Engineer: The target is a DUF551 domain-containing protein from Morganellaceae, and the binder is an antibody Fv.

Target: MQGANWVKCSEKNPERVKFILFYAGGETHAGWMLEEGCGFYSIKISKWFDYSDVTYWCDLPLPPTPEGE

Starting design: VH: QVQLLQSGAELVRPGASVTLSCKASGYNFALYPTHWVKQTPVRGLDWIGAFIPFVDNTASNQKVKGRAILTADKSSSTAYMELRSLTSEDSAVYYCTRPGGKPSDIVWGTGTTVTVSS VL: DVLMTQTPLSLPVSLGGQASISCRSSQSLLLGNGYLVLEWYLQKPGQSPKLLIYKGSNRLSGVPDRFSGSGSGTDFTLKISRVETEDLGVYYCFQDLQLPQTFGGGTKLEIK

In silico complex, binder last:
């Protein structure tokens, strides 16, 4: 496990218009899904990926704990 | 109906700045990035950059970085591009576009002609 | 930057004839899932550009089947059979797999 709980889009879609990580084109992208079946936006390359081109997504990690460090 | 209505033609002097506007209607402006594309007869179409309202951020072609400033006003559903330090090479038609989540959803603005002349 | 090279720059054809436009990218536009990140636009005189083909070969709804896109990772072709006057304008190939997004230099389709 690479530290993130990747979810297959075939099993469960992310919440619409929620900031997530997703896997497309052999790379990880930060962005959101517009609506189920519509597409995912990659901030990194300013591109919509077709819904069928995205295989995995996960939630962003929780922010670091401010206490102690 | 989705529309992008662009501001009127601009005649400006070298060294000045100009701000172009792109008013969106018929969709939720905050959910979609707005892109800007330059067109000249010699070079054809050149991508300038995109403004991403959801995260209040931009991506820009490095060829225009620092000279093209992309912003938006969400309350008026209007995207803006400021071009600074104009030269004759900036004389062009400038389009705003709005790609959608589906390929059929792309919308192009009407274009704004900028003429830079002494 | 991904360089997009179109040929020819100008393409005169007879009405009812066939046109073939080439586009080459300096880097592969093929996704790991087999899709080509390559689009074709037409800009008719006095109009904004309009999308015709996406993913190398998929026609947008309303685009006639006489338009046909094909290609591999770096070499792409748009073919137009039975050319009509409404097909006149400048054709651009386009990629948005890598920033900056880039267009080909354009191919002007003209009637002889």
């Amino acid at each position: 496990m690479q530290g993130a709980n990747w979810v297959k889009c075939s099993e469960k879609n992310p919440e619409r218009v929620k900031f997530i990580l997703f896997y497309a084109g052999g790379e990880t992208h930060a962005g959101w899904m517009l609506e189920e079946g519509c597409g995912f936006y990659s901030i990194k390359i300013s591109k919509w990926f077709d819904y069928s081109d995205v295989t995995y997504w996960c939630d962003l990690p929780l922010p670091p704990t401010p206490e102690g460090e | 109906q989705v529309q992008l209505l662009q501001s009127g033609a601009e005649l400006v002097r070298p060294g000045a700045s100009v701000t172009l506007s792109c008013k969106a209607s018929g969709y939720n402006f905050a959910l979609y990035p707005t892109h800007w594309v330059k067109q000249t007869p010699v070079r054809g179409l050149d991508w300038i950059g995109a403004f991403i309202p959801f995260v209040d951020n931009t991506a820009s072609n490095q060829k225009v970085k620092g000279r093209a400033i992309l912003t938006a006003d969400k309350s008026s559903s209007t995207a803006y591009m400021e071009l600074r330090s104009l030269t004759s090479e900036d004389s062009a038609v400038y389009y705003c576009t709005r790609p959608g989540g589906k390929p059929s959803d792309i919308v192009w603005g009407t274009g704004t002609t900028v003429t830079v002349s002494s | 930057d991904v360089l997009m090279t179109q040929t020819p720059l100008s393409l005169p054809v007879s009405l009812g004839g066939q046109a073939s436009i080439s586009c080459r990218s300096s880097q592969s536009l093929l996704l790991g899932n087999g899709y080509l990140v390559l689009e074709w636009y037409l800009q008719k005189p006095g109009q904004s550009p309009k999308l015709l083909i996406y993913k190398g070969s998929n026609r947008l709804s309303g685009v006639p089947d006489r338009f046909s896109g094909s290609g591999s990772g770096t070499d792409f072709t748009l073919k137009i059979s039975r050319v009509e006057t409404e097909d006149l304008g400048v054709y651009y190939c386009f990629q948005d797999l890598q920033l900056p997004q880039t267009f080909g230099g354009g191919t002007k389709l003209e009637i002889k």

What is the site like?

Analyst: It is mostly strands and loops, with hydrophobic target residues such as W32, L34 and W48 alongside charged K47, D50 and D53. Every structure and binding outcome here comes from computation, not experiment. Numbering runs sequentially along each chain.

Engineer: The first mutant has heavy-chain I to D at position 52 and G to P at 101. The isoleucine contacts target W32 and Y41; the glycine grazes target L34, C38, G39 and W48. Should I expect binding to change?

Analyst: Yes, for the better, by prediction, so this becomes the working design. Aspartate keeps target W32, while proline packs against the residues glycine only grazed. Filling that space probably helps, though neither mutation is isolated.

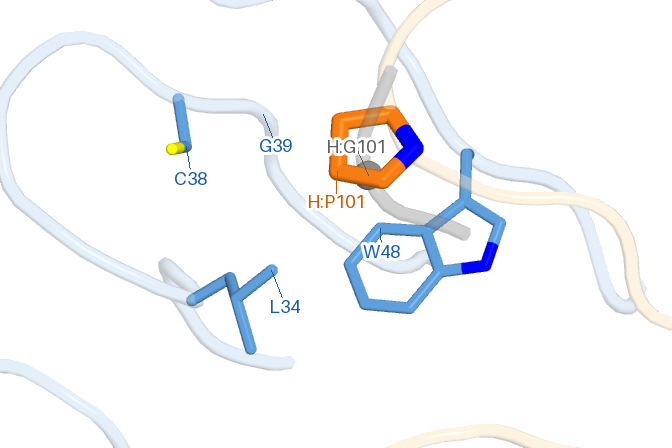
Heavy-chain G to P at position 101, old side chain gray and new orange, with target L34, C38, G39 and W48 in blue. Here and below, any dashes link polar atoms that lie close in one sampled model; the description keeps to bonds found in a majority of the models.

Engineer: Light-chain L31 touches target G25, and light-chain Y35 touches target K47, F49 and D53. Does changing both to F weaken the interaction?

Analyst: No, the predicted interaction is essentially unaffected, and the working design stays. Position 31 adds target A24 and F49 while 35 loses its hydrogen bond to target K47, perhaps an even trade.

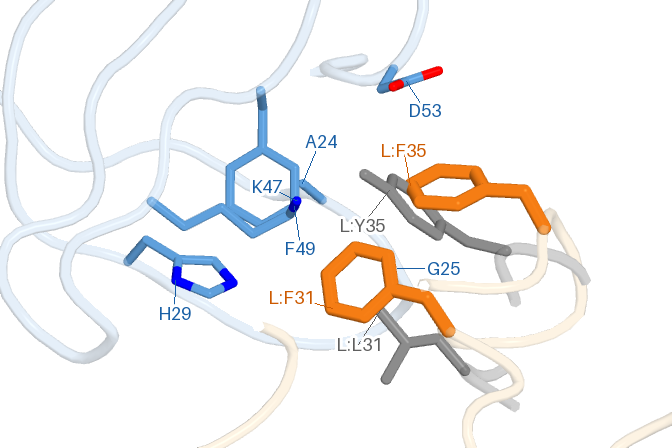
Light-chain L to F at position 31 and Y to F at 35, near target G25, K47 and F49.

Engineer: Should heavy-chain L to S at position 31 and P to T at 33 enter affinity maturation? Leucine meets target V17 and L34; proline meets target Y41 and W48.

Analyst: No, they are predicted to undermine binding severely. No reliable pose emerges, so lost hydrophobic packing is only a guess.

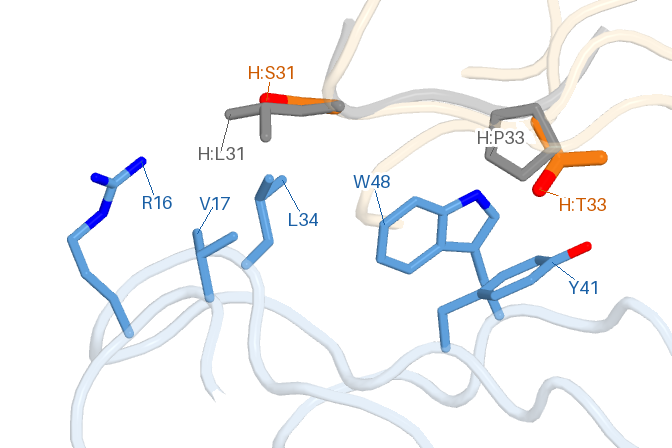
Heavy-chain L to S at position 31 and P to T at 33, overlaid on the earlier pose near target V17, L34, Y41 and W48.

Engineer: What do heavy-chain A to N at position 59 and P to F at 101 do to affinity? Alanine brushes target S46; proline covers the target's L34 and W48 patch.

Analyst: Predicted affinity holds steady, so neither is kept. Asparagine hydrogen-bonds to target S46 and the I43 backbone, and phenylalanine covers the same patch. Losses elsewhere, including packing against target V17, may offset the gains.

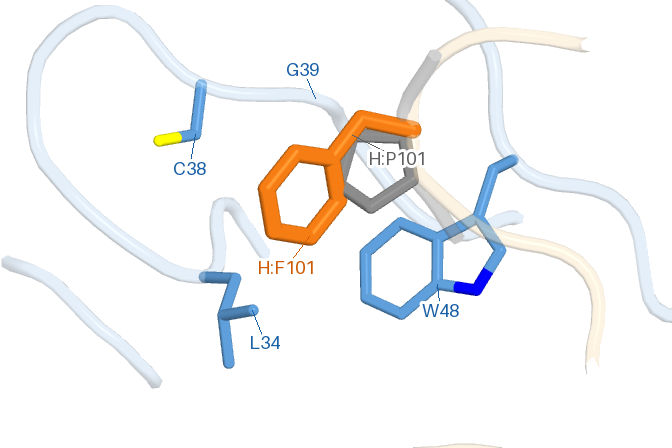
Heavy-chain P to F at position 101, with target L34, C38, G39 and W48.

Engineer: Take heavy-chain G to N at position 100, with light-chain L to M at 97 and L to Y at 99. Glycine skims target W48; the leucines respectively skim and press against target I45. Tell me if binding is compromised.

Analyst: Yes, badly, according to the prediction. Crowding is possible, but there is no dependable pose to show it.

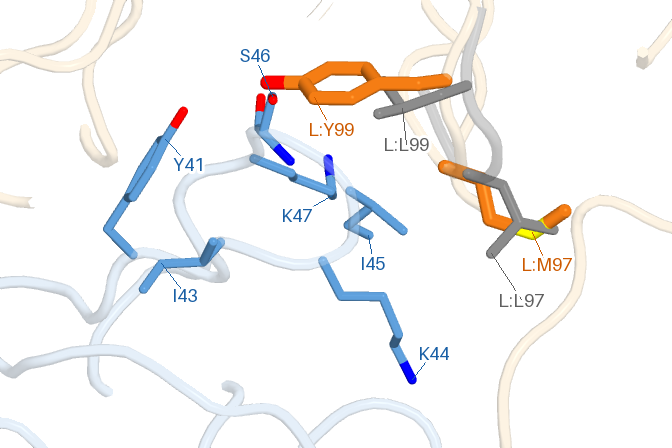
Light-chain L to M at position 97 and L to Y at 99, overlaid on the earlier pose around target I45.

Engineer: If we introduce heavy-chain P to R at position 33 and G to D at 100, should the binder improve? Proline rests on target Y41 and W48, which glycine just reaches.

Analyst: No, expect a steep decline. The pose is uncertain, but larger, charged residues plausibly suit this aromatic surface poorly.

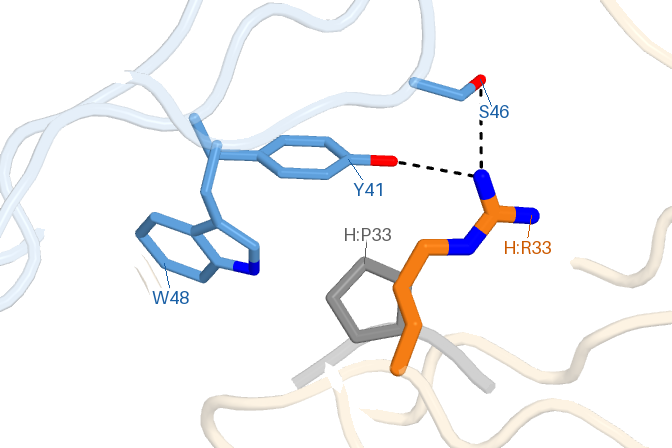
Heavy-chain P to R at position 33, with target Y41, S46 and W48.

Engineer: Next is heavy-chain P to M at position 99 with light-chain Y to H at 35. Proline contacts target W48; tyrosine contacts target K47, F49 and D53. Does binding stay intact or change?

Analyst: It is predicted to stay intact, and the working design stands. Methionine preserves the backbone hydrogen bond to target W48, and histidine bonds to target D53, possibly compensating for lost packing.

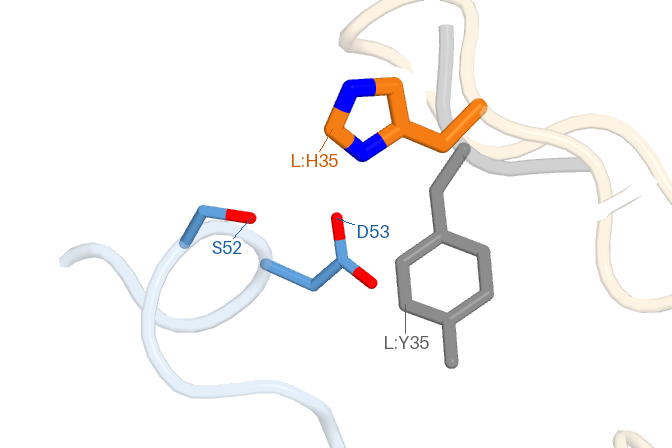
Light-chain Y to H at position 35 near target S52 and D53, with the old binder overlaid on the new pose.

Engineer: Do heavy-chain L to F at position 31 and P to G at 101, plus light-chain N to D at 33, weaken the interaction? Leucine meets target V17 and L34, proline the target's W48 patch, and asparagine target G25.

Analyst: Yes, the modelled interaction weakens greatly. Phenylalanine keeps leucine's partners, but glycine makes only glancing contact and aspartate has no stable partner. Losing proline's packing is a likely contributor.

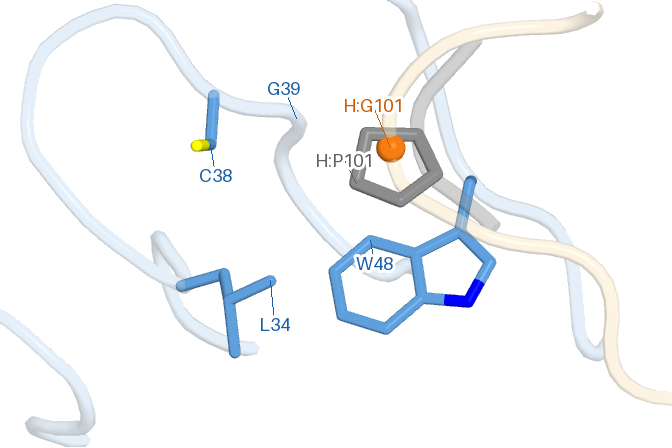
Heavy-chain P to G at position 101, with target L34, C38, G39 and W48.

Engineer: Should maturation include heavy-chain V to I at position 55, with light-chain N to D at 33 and L to F at 97? The old residues touch target I43, G25 and, faintly, I45, respectively.

Analyst: Yes, they are predicted to boost binding, and all join the working design. Isoleucine adds target F19, aspartate hydrogen-bonds to the target G25 backbone, and phenylalanine reaches target G25, E27, H29, I45 and F49. Broader packing may help. The same aspartate lacks a partner in the previous mutant, so context seems to matter.

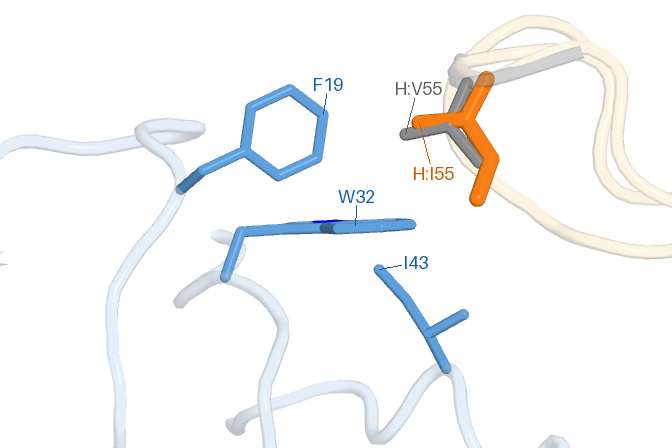
Heavy-chain V to I at position 55, with target F19, W32 and I43.

Engineer: Now heavy-chain F to L at position 54, with light-chain L to D at 31 and Q to H at 101. Phenylalanine contacts target V17, F19 and W32, leucine touches target G25, and glutamine bonds to the target S46 backbone. What happens to affinity?

Analyst: Predicted affinity rises, making this the working design. The new leucine retains target V17 and W32, and aspartate stays against target G25. Histidine bonds to the target I45 backbone and rests against S46, while light-chain G32 gains a backbone bond with target G25. Those hydrogen bonds may explain the gain.

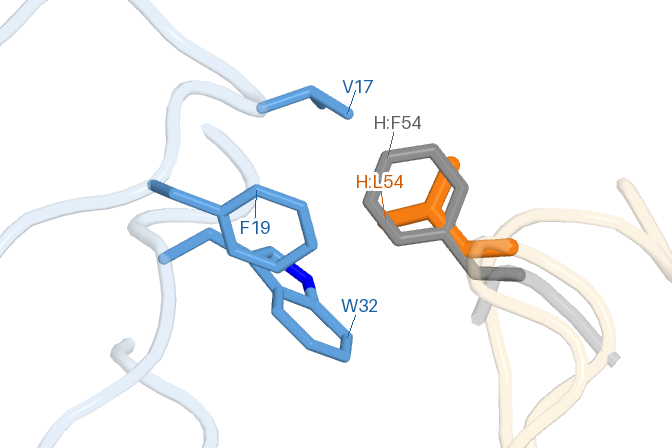
Heavy-chain F to L at position 54, with target V17, F19 and W32.

Engineer: Tell me if heavy-chain P to G at position 101, with light-chain F to L at 97 and H to W at 101, compromises binding. Proline covers the target's W48 patch, phenylalanine now only grazes target I45, and histidine engages target I45 and S46.

Analyst: Yes, predicted binding is compromised. Glycine and tryptophan bond to the backbones of target D50 and I45, respectively, and leucine grazes I45. Lost packing against the patch and target S46 may be responsible.

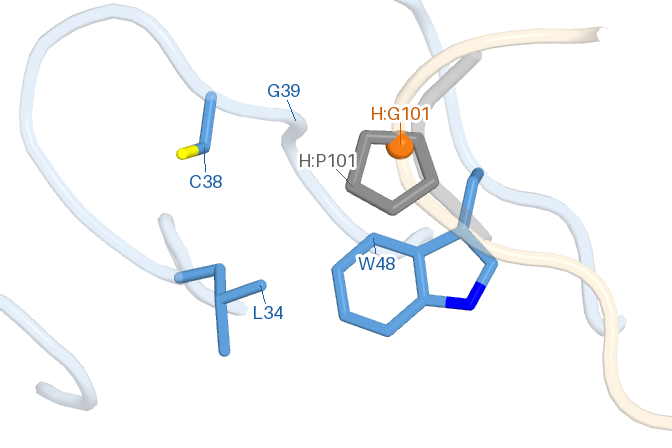
Heavy-chain P to G at position 101, beside target L34, C38, G39 and W48.

Engineer: Should we expect improvement from heavy-chain H to V at position 35, P to I at 99 and P to N at 101? The old residues engage target S46, W48 and the patch around W48, respectively.

Analyst: No, expect a decline. Isoleucine keeps the backbone bond to target W48, but valine loses target S46 and asparagine loses target C38 and G39. Heavy-chain K102 also loses its salt bridge to target D50. Any of these losses could contribute.

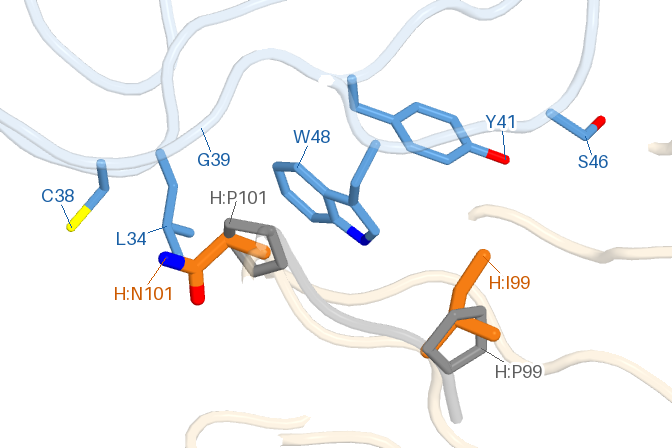
Heavy-chain P to N at position 101 and P to I at 99, near target L34, C38, G39 and W48.

Engineer: Consider heavy-chain Y to F at position 32, with light-chain K to S at 55 and D to Y at 96. The original tyrosine contacts target L34 and W48; lysine and aspartate form salt bridges with target D53 and K47. Is binding intact or changed?

Analyst: Intact, by prediction, and the working design stays. Phenylalanine keeps its predecessor's packing. Both bridges disappear, but the new tyrosine lies against target K47 and light-chain Y35 bonds to target D53, perhaps compensating.

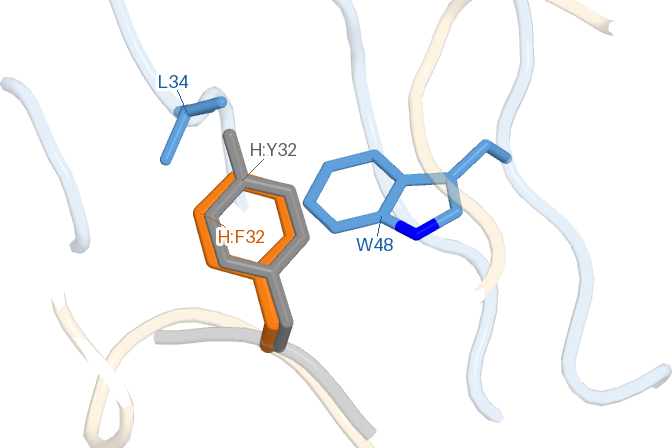
Heavy-chain Y to F at position 32, with target L34 and W48.

Engineer: Do light-chain D to G at position 31, D to E at 33 and F to Y at 97 weaken the interaction? Both aspartates contact target G25; phenylalanine brushes target I45.

Analyst: No, the computed interaction is about the same, so none is kept. Glycine scarcely reaches target G25 and glutamate shifts to target Y23. Tyrosine now supplies a hydrogen bond to the target G25 backbone, possibly replacing the one from position 33.

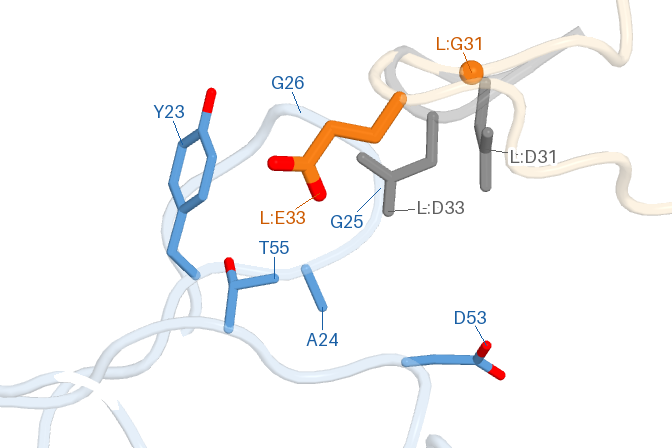
Light-chain D to E at position 33 and D to G at 31, near target Y23 and G25.

Engineer: Should light-chain D to L at position 31 and H to W at 101 enter maturation? Aspartate touches target G25; histidine engages target I45 and S46.

Analyst: No, they are predicted to undermine binding. Leucine keeps target G25, but tryptophan finds no lasting contact, and heavy-chain P33 loses target W48. Both mutants with this tryptophan decline, suggesting it fits poorly, though it never appears alone.

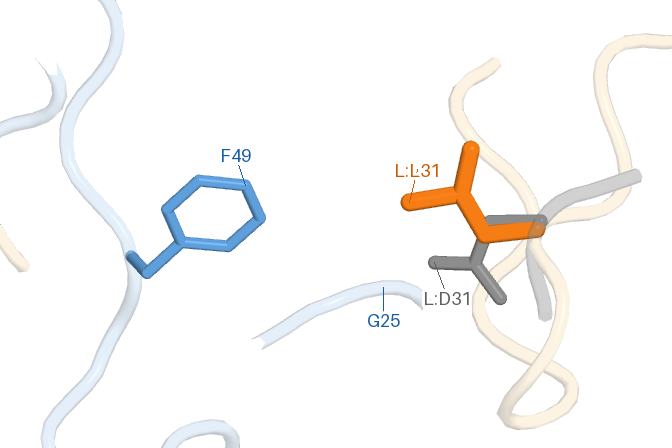
Light-chain D to L at position 31, with target G25 and F49.

Engineer: What do heavy-chain L to W at position 31 and P to V at 101, plus light-chain D to Y at 96, do to affinity? Leucine meets target V17 and L34, proline covers the target's W48 patch, and aspartate pairs with target K47.

Analyst: They sharply lower predicted affinity. Tryptophan keeps only target L34, valine only target C38 and W48, and tyrosine touches target K47 without a salt bridge. That tyrosine is tolerated in an earlier mutant, so disrupted heavy-chain packing is the likelier cause.

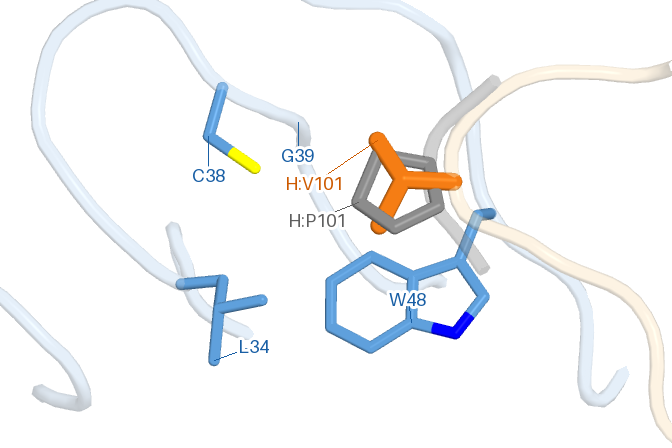
Heavy-chain P to V at position 101, with target L34, C38, G39 and W48.

Engineer: If we introduce heavy-chain Y to I at position 32 and light-chain D to Y at 31, should the binder improve? The original tyrosine meets target L34 and W48; aspartate meets target G25.

Analyst: No, expect no meaningful change. Isoleucine retains target W48, the new tyrosine skims target G25, and light-chain D33 loses its hydrogen bond. Added packing by light-chain Y35 may balance the losses.

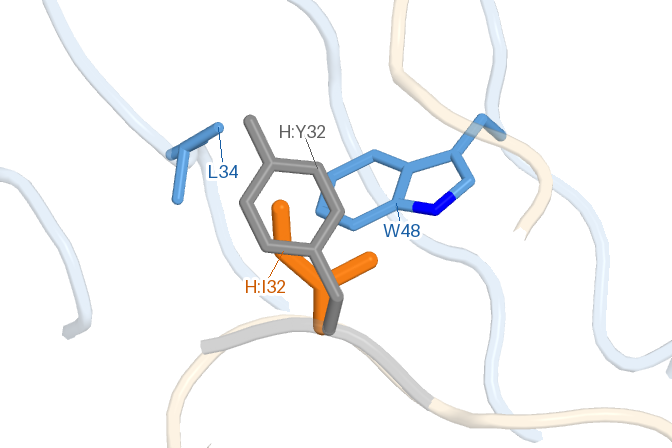
Heavy-chain Y to I at position 32, with target L34 and W48.

Engineer: Which design is best overall?

Analyst: The working design, predicted to bind far better than the start. It carries heavy-chain D52, L54, I55 and P101, and light-chain D31, D33, F97 and H101.

Final design: VH: QVQLLQSGAELVRPGASVTLSCKASGYNFALYPTHWVKQTPVRGLDWIGAFDPLIDNTASNQKVKGRAILTADKSSSTAYMELRSLTSEDSAVYYCTRPGPKPSDIVWGTGTTVTVSS VL: DVLMTQTPLSLPVSLGGQASISCRSSQSLLDGDGYLVLEWYLQKPGQSPKLLIYKGSNRLSGVPDRFSGSGSGTDFTLKISRVETEDLGVYYCFQDFQLPHTFGGGTKLEIK

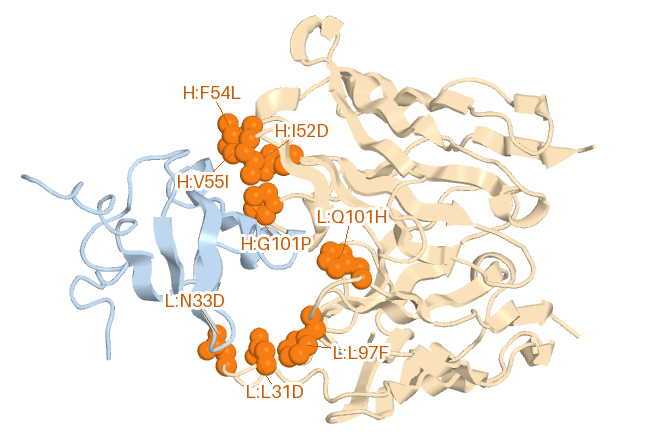
The final complex, target pale blue and binder pale orange, with side chains that differ from the start as orange spheres.

Engineer: What does this target want from a binder?

Analyst: The predictions favor hydrophobic heavy-chain packing: L31 against target V17 and L34, P33 against target Y41 and W48, and L54 and I55 across target V17, W32, F19 and I43. Heavy-chain position 101 should cover target L34, C38, G39 and W48, as proline and phenylalanine do.

They also favor light-chain hydrogen bonds to exposed backbone, from G32 and D33 to target G25 and from H101 to target I45. Heavy-chain position 32, light-chain position 31 and the light-chain salt bridges appear more adaptable.

Because the mutations come in groups, the warnings are inferences. The predictions disfavor replacing heavy-chain L31, P33 or G100, putting glycine, asparagine or valine at heavy-chain 101, and putting tryptophan at light-chain 101.